# Minibinder edits against a DUF3293 domain-containing protein from Aquimonas

Target sequence: MDDDLRKRFEPLYRATDYVVEDPRLQCRLRIDEPCERLSHWLRLQGYAAAAFITACNPRSEIRTDAENREAMARLRSAVEALGLPALRGLGRAQVGDHHEPSLLVPGLALEAAHALMRRFQQNAFVWFERAAGRARLEWVQPHPDQ

Starting binder: SESEASLELSEELRELLEELQEKIEDGDFDEDEDADLFEDLREALQALLGDDYSYDGHIFAGDEVTFYMKDNDSGDLVYYRFDLRDFRR

Co-folded model of the target and the binder:
């Protein structure tokens, strides 16, 4: 991952609330902060981890709402093809009114999350392991052959 | 901080919990179609608790629905855990 890319975007990603707004779960994640509610929900459902991911605004370059809706539909279809649930989410800037449709995907393996986010040209996503109990920023790794 | 509490159920809140339990038992629950049921549960709980608390979300998993309510004075969370198995008619 390019060091200049991280310096440019990490402050933005850290200044974001990662909000789950699904009928089964409402919670808010912040990078490097605990979320007992998500840990509890994951335990009840039998999952060890979840990824908070989006297909909106590839490379953090703003796209139209229509483009983002189409990309999110493709992401949701890809998650369904893995046999995993996709809970409605929203990345919401802590200051201002910027927001991005997103998904919380429990049961997604870390390697699969990286592969999906490479496919959707995302710089990073939020990763949550129940055992760690806190959200972390995960920078999308290039594929080993690339 | 977070702490669990209990309360005496209103008739409305009990009936809504019974409705949710029936949908699960019958296999009729759909997260999109039944989202309004969670809003109704939220509103019934809010009415019972009054204006000193604000809804801060809920979880629904397995046989558990739990509402998180923020104490508006302290900022602390109080949560109300319901085991839906207790609401079979």
């Amino acid at each position: 991952m390019d060091d200049d890319l991280r310096k440019r975007f990490e402050p933005l990603y850290r200044a974001t609330d990662y909000v789950v707004e699904d009928p089964r779960l409402q919670c808010r994640l912040r990078i490097d902060e605990p979320c007992e509610r998500l840990s509890h929900w994951l335990r009840l459902q039998g999952y060890a981890a979840a990824a908070f991911i989006t297909a909106c605004n590839p490379r953090s370059e703003i796209r139209t709402d229509a483009e983002n809706r189409e990309a999110m539909a493709r992401l949701r279809s890809a998650v369904e093809a893995l046999g995993l649930p996709a809970l409605r989410g929203l990345g919401r800037a802590q200051v201002g009114d910027h927001h991005e449709p997103s998904l919380l995907v429990p049961g997604l393996a870390l390697e699969a999350a990286h592969a999906l986010m490479r496919r959707f040209q995302q710089n990073a996503f939020v990763w949550f392991e129940r055992a760690a109990g806190r959200a972390r920023l995960e920078w999308v790794q290039p594929h080993p052959d690339q | 901080s977070e702490s669990e509490a209990s309360l005496e159920l209103s008739e409305e809140l009990r009936e809504l919990l019974e409705e949710l339990q029936e949908k699960i038992e019958d296999g009729d629950f759909d997260e999109d179609e039944d989202a309004d049921l969670f809003e109704d549960l939220r509103e019934a709980l809010q009415a019972l608790l009054g204006d000193d608390y604000s809804y801060d979300g809920h979880i629904f998993a397995g046989d558990e629905v739990t509402f998180y309510m923020k104490d508006n004075d302290s900022g602390d969370l109080v949560y109300y855990r319901f085991d839906l198995r207790d609401f079979r008619r």

Every structure and binding outcome here comes from prediction rather than measurement.

## p.His58Ser/p.Ala61His

Both edits fall in the binder's first strand. His58 hydrogen-bonds to target Gln26 and the backbone of Pro23, while Ala61 rests against target Leu44 and Gln45. Predicted affinity drops sharply relative to the parent, the best design so far.

Ser58 keeps the bonds to Gln26 but loses the packing there and the Pro23 bond. His61 adds hydrogen bonds, yet binder Glu64 comes off Leu44. Serine may be too small, histidine too bulky, or both.

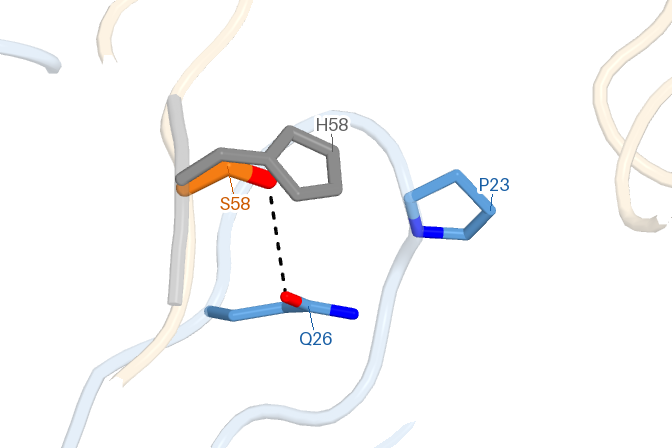
p.His58Ser near target Pro23 and Gln26, with the old side chain gray, the new one orange and target residues blue. These views use one predicted model apiece and draw its polar contacts as dashes; only those that persist from model to model count as bonds in the text.

## p.Phe60Tyr/p.Arg81Ala

Binder Phe60 packs against target Arg24 and makes backbone hydrogen bonds to Arg24 and Trp41; Arg81, in the third strand, grazes target His40. Together, the edits lower predicted affinity.

Tyr60 preserves those contacts, and Ala81 makes no lasting ones. The contacts change too little to explain the loss.

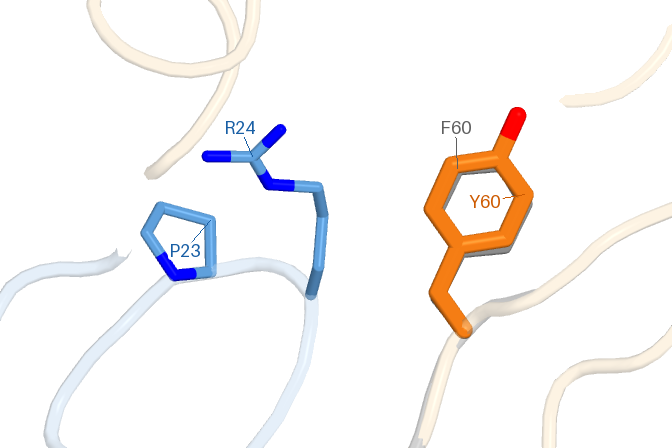
p.Phe60Tyr with target Pro23 and Arg24.

## p.Phe38Tyr/p.Ile59Met

Phe38, in the binder's second helix, just brushes target Pro23. Ile59, in the first strand, packs against Arg37, His40 and Trp41 of a target helix. Introducing the pair is expected to weaken binding.

Tyr38 now packs on Pro23, while Met59 keeps His40 and Trp41 but leaves Arg37. Flexible methionine may cost more to hold in place than a branched side chain, though neither edit is isolated.

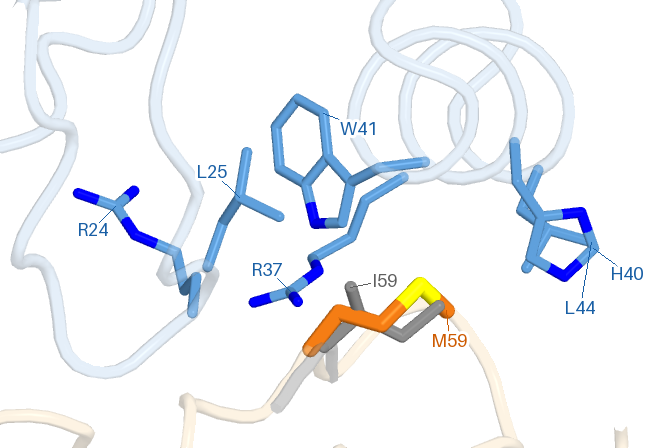
p.Ile59Met among target Arg24, Leu25, Arg37, His40, Trp41 and Leu44.

## p.Gly62Glu/p.Glu64Thr

Binder Gly62 sits in a loop, skimming target Gln45. Glu64, in the second strand, hydrogen-bonds to target His40 and packs on Leu44. Per the model, this mutant probably recognizes the target far less well.

It has no reliable docked position, so there are no contacts to read. The turn may need glycine's flexibility, or threonine may fall short of His40.

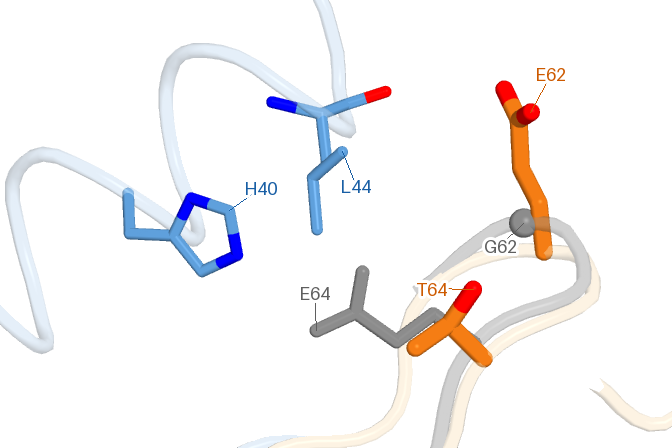
p.Glu64Thr and p.Gly62Glu with target His40 and Leu44.

## p.Phe60Tyr/p.Glu64Arg

Here the binder's Phe60, lying against target Arg24, changes along with Glu64, the partner of target His40. Against the parent, the mutant ranks much lower for predicted binding.

Tyr60 again keeps its contacts, but Arg64 only grazes His40 and Leu44, and binder His58 loses hydrogen bonds to target Gln26. Replacing an acceptor with a positively charged donor plausibly suits His40 poorly, although Tyr60 may share the cost.

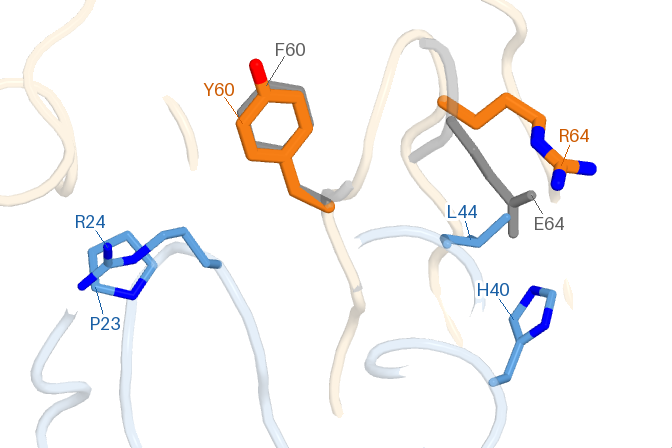
p.Phe60Tyr and p.Glu64Arg with target Pro23, Arg24, His40 and Leu44.

## p.Ile59Phe/p.Ala61Met

Both binder residues face the target helix, Ile59 at Arg37, His40 and Trp41, and Ala61 at Leu44 and Gln45. The edits leave a binder predicted to hold on far less tightly.

The model cannot place it with confidence. Two larger side chains on one strand may simply overfill the space.

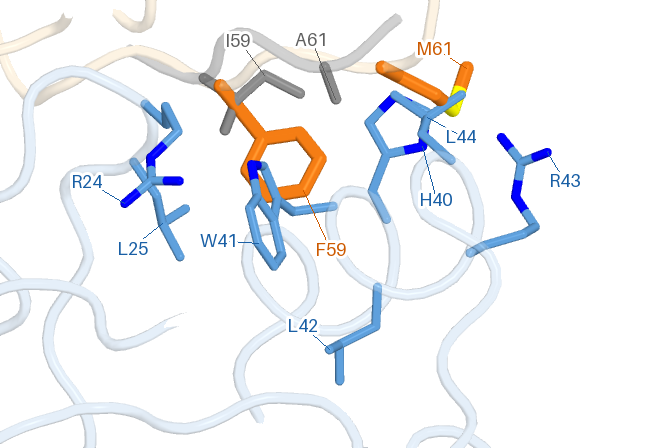
p.Ile59Phe/p.Ala61Met laid onto the parent's pose, with target Arg24, Leu25 and His40 through Leu44.

## p.Tyr55Phe/p.Asp63Asn

Tyr55, in the binder's first strand, hydrogen-bonds to target Gln26, while loop residue Asp63 has no stable target contact. Computed affinity rises, and this mutant becomes the parent.

Phe55 now merely brushes Gln26, so that hydrogen bond appears dispensable, and Asn63 still makes no lasting contact. The gains lie elsewhere: binder His58 packs on target Pro23, and Arg81 hydrogen-bonds to target His40. The binder may seat a little better, but the contacts do not show which edit is responsible.

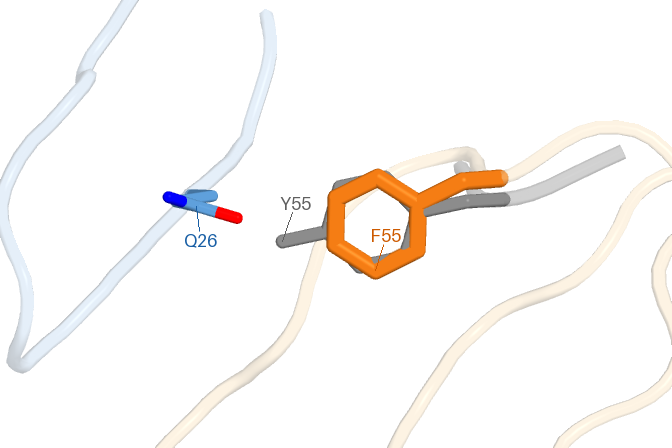
p.Tyr55Phe beside target Gln26.

## p.Asp56Tyr/p.Glu64Tyr

Binder Asp56, in the first strand, holds target Arg37 through a salt bridge and a backbone hydrogen bond; Glu64 bonds to His40 and packs on it and Leu44. These edits cut predicted affinity steeply.

No trustworthy pose emerges. Two well-paired carboxylates give way to bulky rings, which probably cannot replace those polar interactions.

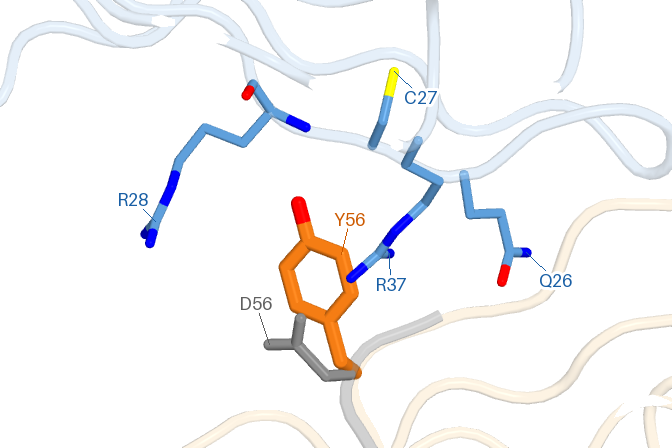
p.Asp56Tyr laid onto the parent's pose, with target Gln26, Cys27, Arg28 and Arg37.

## p.Asp56Ile/p.Arg81Tyr

Binder Asp56 pairs with target Arg37, and Arg81 now both bonds to and packs on target His40. Introducing these edits is predicted to reduce binding greatly.

The docking is again uncertain. Isoleucine, like tyrosine, offers Arg37 no countercharge, which suggests that the salt bridge matters, though losing Arg81 could also contribute.

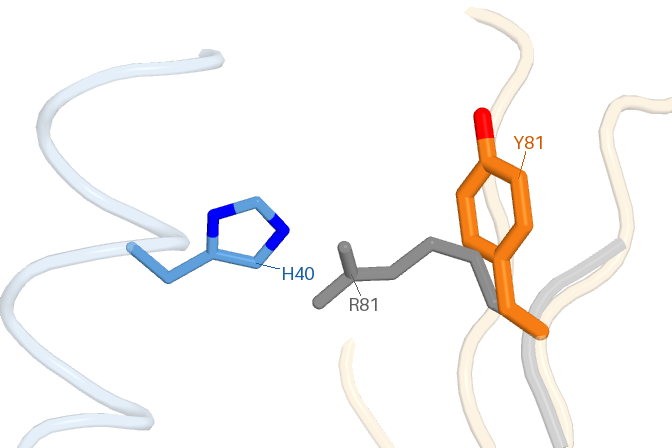
p.Arg81Tyr laid onto the parent's pose, beside target His40.

## p.Phe60Leu/p.Glu64Asn

The binder's Phe60 lies against target Arg24, and its Glu64 spans His40 and Leu44. According to the model, the pair probably impairs recognition severely.

Leu60 retains the packing and backbone bonds. Asn64 only skims Leu44, and neither it nor binder Arg81 bonds to His40. The shorter, neutral side chain seems unable to maintain that cluster, though losing the aromatic ring may hurt too.

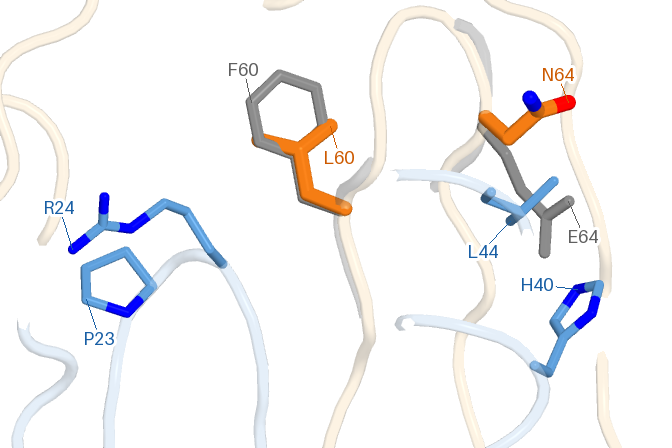
p.Phe60Leu and p.Glu64Asn with target Pro23, Arg24, His40 and Leu44.

## p.Glu31Arg/p.Ala61Tyr

In this parent, binder loop residue Glu31 forms a salt bridge with target Arg24, and Ala61 sits against Leu44 and Gln45. The mutant ranks far below the parent in modelled binding.

Arg31 packs on target Pro23 but brings a like charge close to Arg24. Tyr61 bonds to the Leu44 backbone, while the binder loses Phe60's bond to Trp41, Glu64's packing on Leu44 and Arg81's bond to His40. Repulsion and a ring wedged against the helix are both plausible causes.

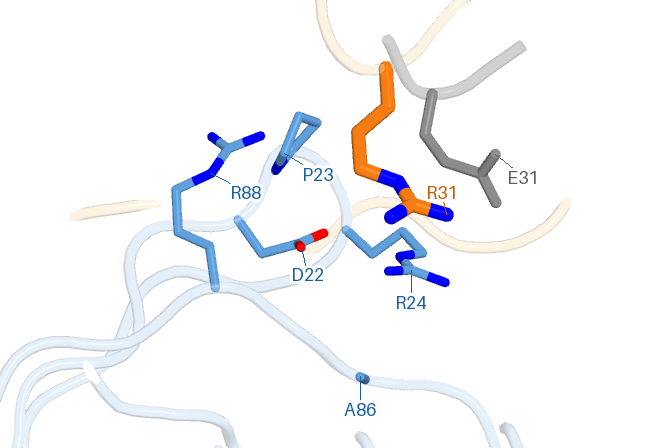
p.Glu31Arg with target Asp22, Pro23, Arg24, Ala86 and Arg88.

## p.Glu2Met/p.Ile59Asp

Glu2, at the binder's N-terminus, grazes target Glu36; Ile59 here packs on target Arg37 and Trp41. The edits probably leave the binder far more weakly bound, by the model's reckoning.

No dependable pose is found. Burying a carboxylate against tryptophan is costly, making Asp59 a likelier cause than the peripheral Met2.

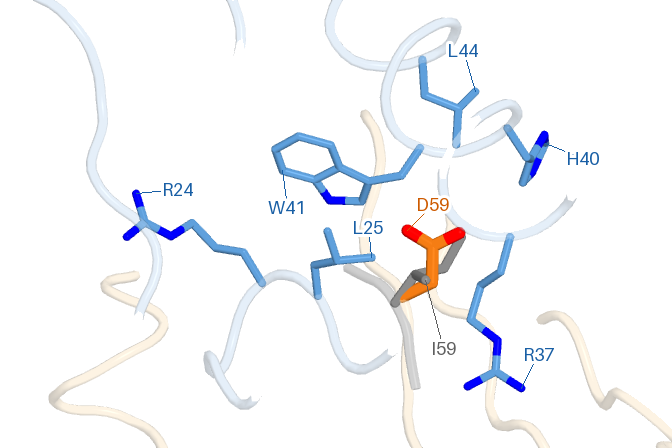
p.Ile59Asp laid onto the parent's pose, with target Arg24, Leu25, Arg37, His40, Trp41 and Leu44.

## p.Glu2Arg/p.Glu64Asp

Binder Glu2 scarcely meets target Glu36, whereas Glu64 engages both His40 and Leu44. Predicted affinity falls a long way relative to the parent.

Arg2 finds no stable partner. Asp64 keeps the charge and the Leu44 packing but loses His40, suggesting that glutamate's extra methylene supplies necessary reach. An effect of Arg2 cannot be excluded.

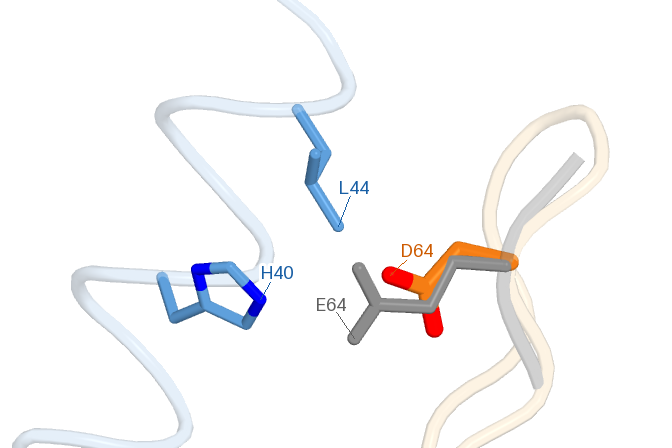
p.Glu64Asp with target His40 and Leu44.

## p.Glu2His/p.Ile59Phe

The binder's Glu2, at the fringe near target Glu36, changes together with Ile59, which rests on Arg37 and Trp41. The combination lowers computed affinity substantially.

His2 makes no lasting contact. Phe59 spreads across target Leu25, Arg37, His40, Trp41 and Leu44, but binder Arg81 loses its His40 bond. Touching more need not mean fitting better: the rigid ring may crowd the site.

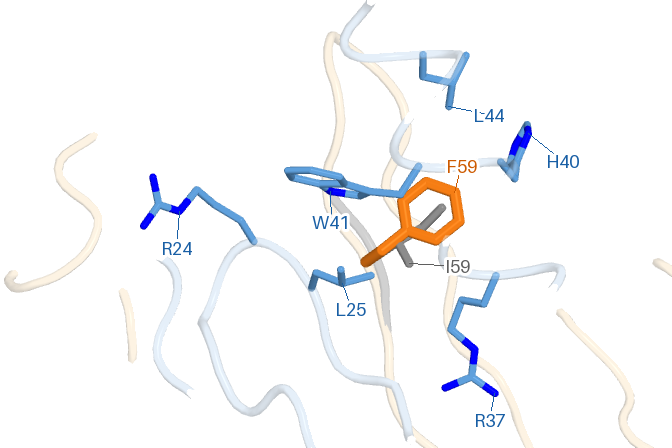
p.Ile59Phe among target Arg24, Leu25, Arg37, His40, Trp41 and Leu44.

## p.Glu31Val/p.Ile59Leu

Binder Glu31 is salt-bridged to target Arg24, and Ile59 packs on Arg37 and Trp41. Introducing these edits is predicted to strengthen binding, so both pass into the new parent.

Val31 trades the salt bridge for packing on target Pro23 and Arg24, and binder Ala35 regains contact with Pro23. Leu59 leaves Arg37 and nestles against Leu25, His40 and Trp41. Its different branching may fit this hydrophobic site without phenylalanine's bulk or methionine's flexibility, but the two edits share the credit.

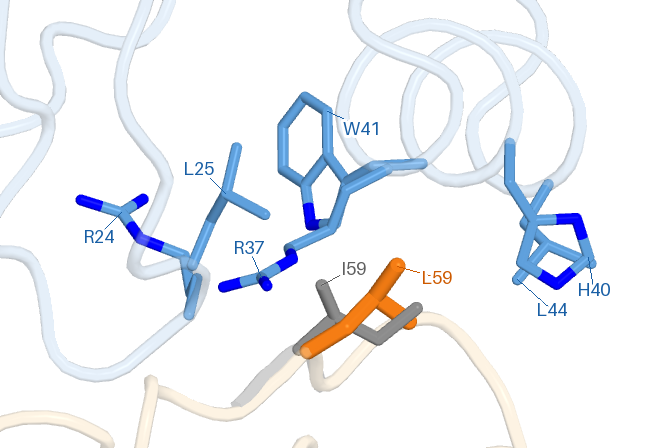
p.Ile59Leu among target Arg24, Leu25, Arg37, His40, Trp41 and Leu44.

## p.Val31Phe/p.Ala61His

Binder Val31 covers target Pro23 and Arg24, and Ala61 meets Leu44 and Gln45. Per the model, recognition is probably much poorer with these edits.

Both new residues keep that packing, His61 adds a bond to Gln45, and binder His58 gains one to the target's Asp22 backbone. However, Ala35 leaves Pro23, His58 loses a backbone bond to Gln26, and Glu64 loses its His40 bond. The larger rings may nudge the binder out of position.

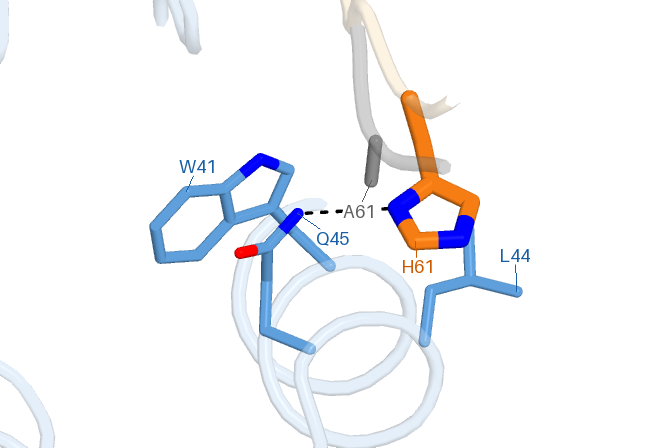
p.Ala61His with target Trp41, Leu44 and Gln45.

## What this target wants

The best design carries p.Glu31Val/p.Tyr55Phe/p.Ile59Leu/p.Asp63Asn. Its predicted binding is far better than the starting binder's, and its interface is modelled with confidence.

Final binder: SESEASLELSEELRELLEELQEKIEDGDFDVDEDADLFEDLREALQALLGDDYSFDGHLFAGNEVTFYMKDNDSGDLVYYRFDLRDFRR

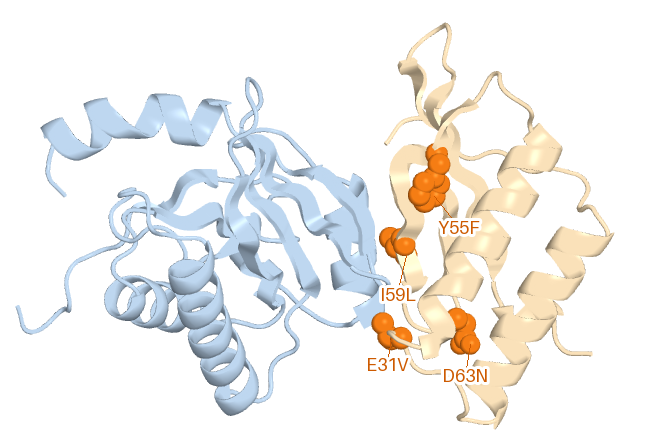
The whole final complex, with the target pale blue, the binder pale orange and side chains that differ from the start as orange spheres.

Since every mutant pairs two edits, preferences at single positions remain inferences. The predictions favor a binder strand that pairs its backbone with target Arg24 and Gln26, through Phe60 and His58. Between them, position 59 suits a medium, branched hydrophobic residue, with leucine against target Leu25, His40 and Trp41. Position 61 appears best kept as small as alanine beside Leu44 and Gln45.

Around that core, the predictions favor binder Asp56 opposite target Arg37, where Tyr68 also packs, and Glu64 with Arg81 at target His40. Small nonpolar residues, Val31 and Ala35, suit the target's Pro23 loop.

The changes to avoid, on these predictions, are charge or an aromatic ring at binder position 59, bulk at 61, arginine at 31, loss of the acid at 56, and any of the tested replacements for Glu64, even aspartate.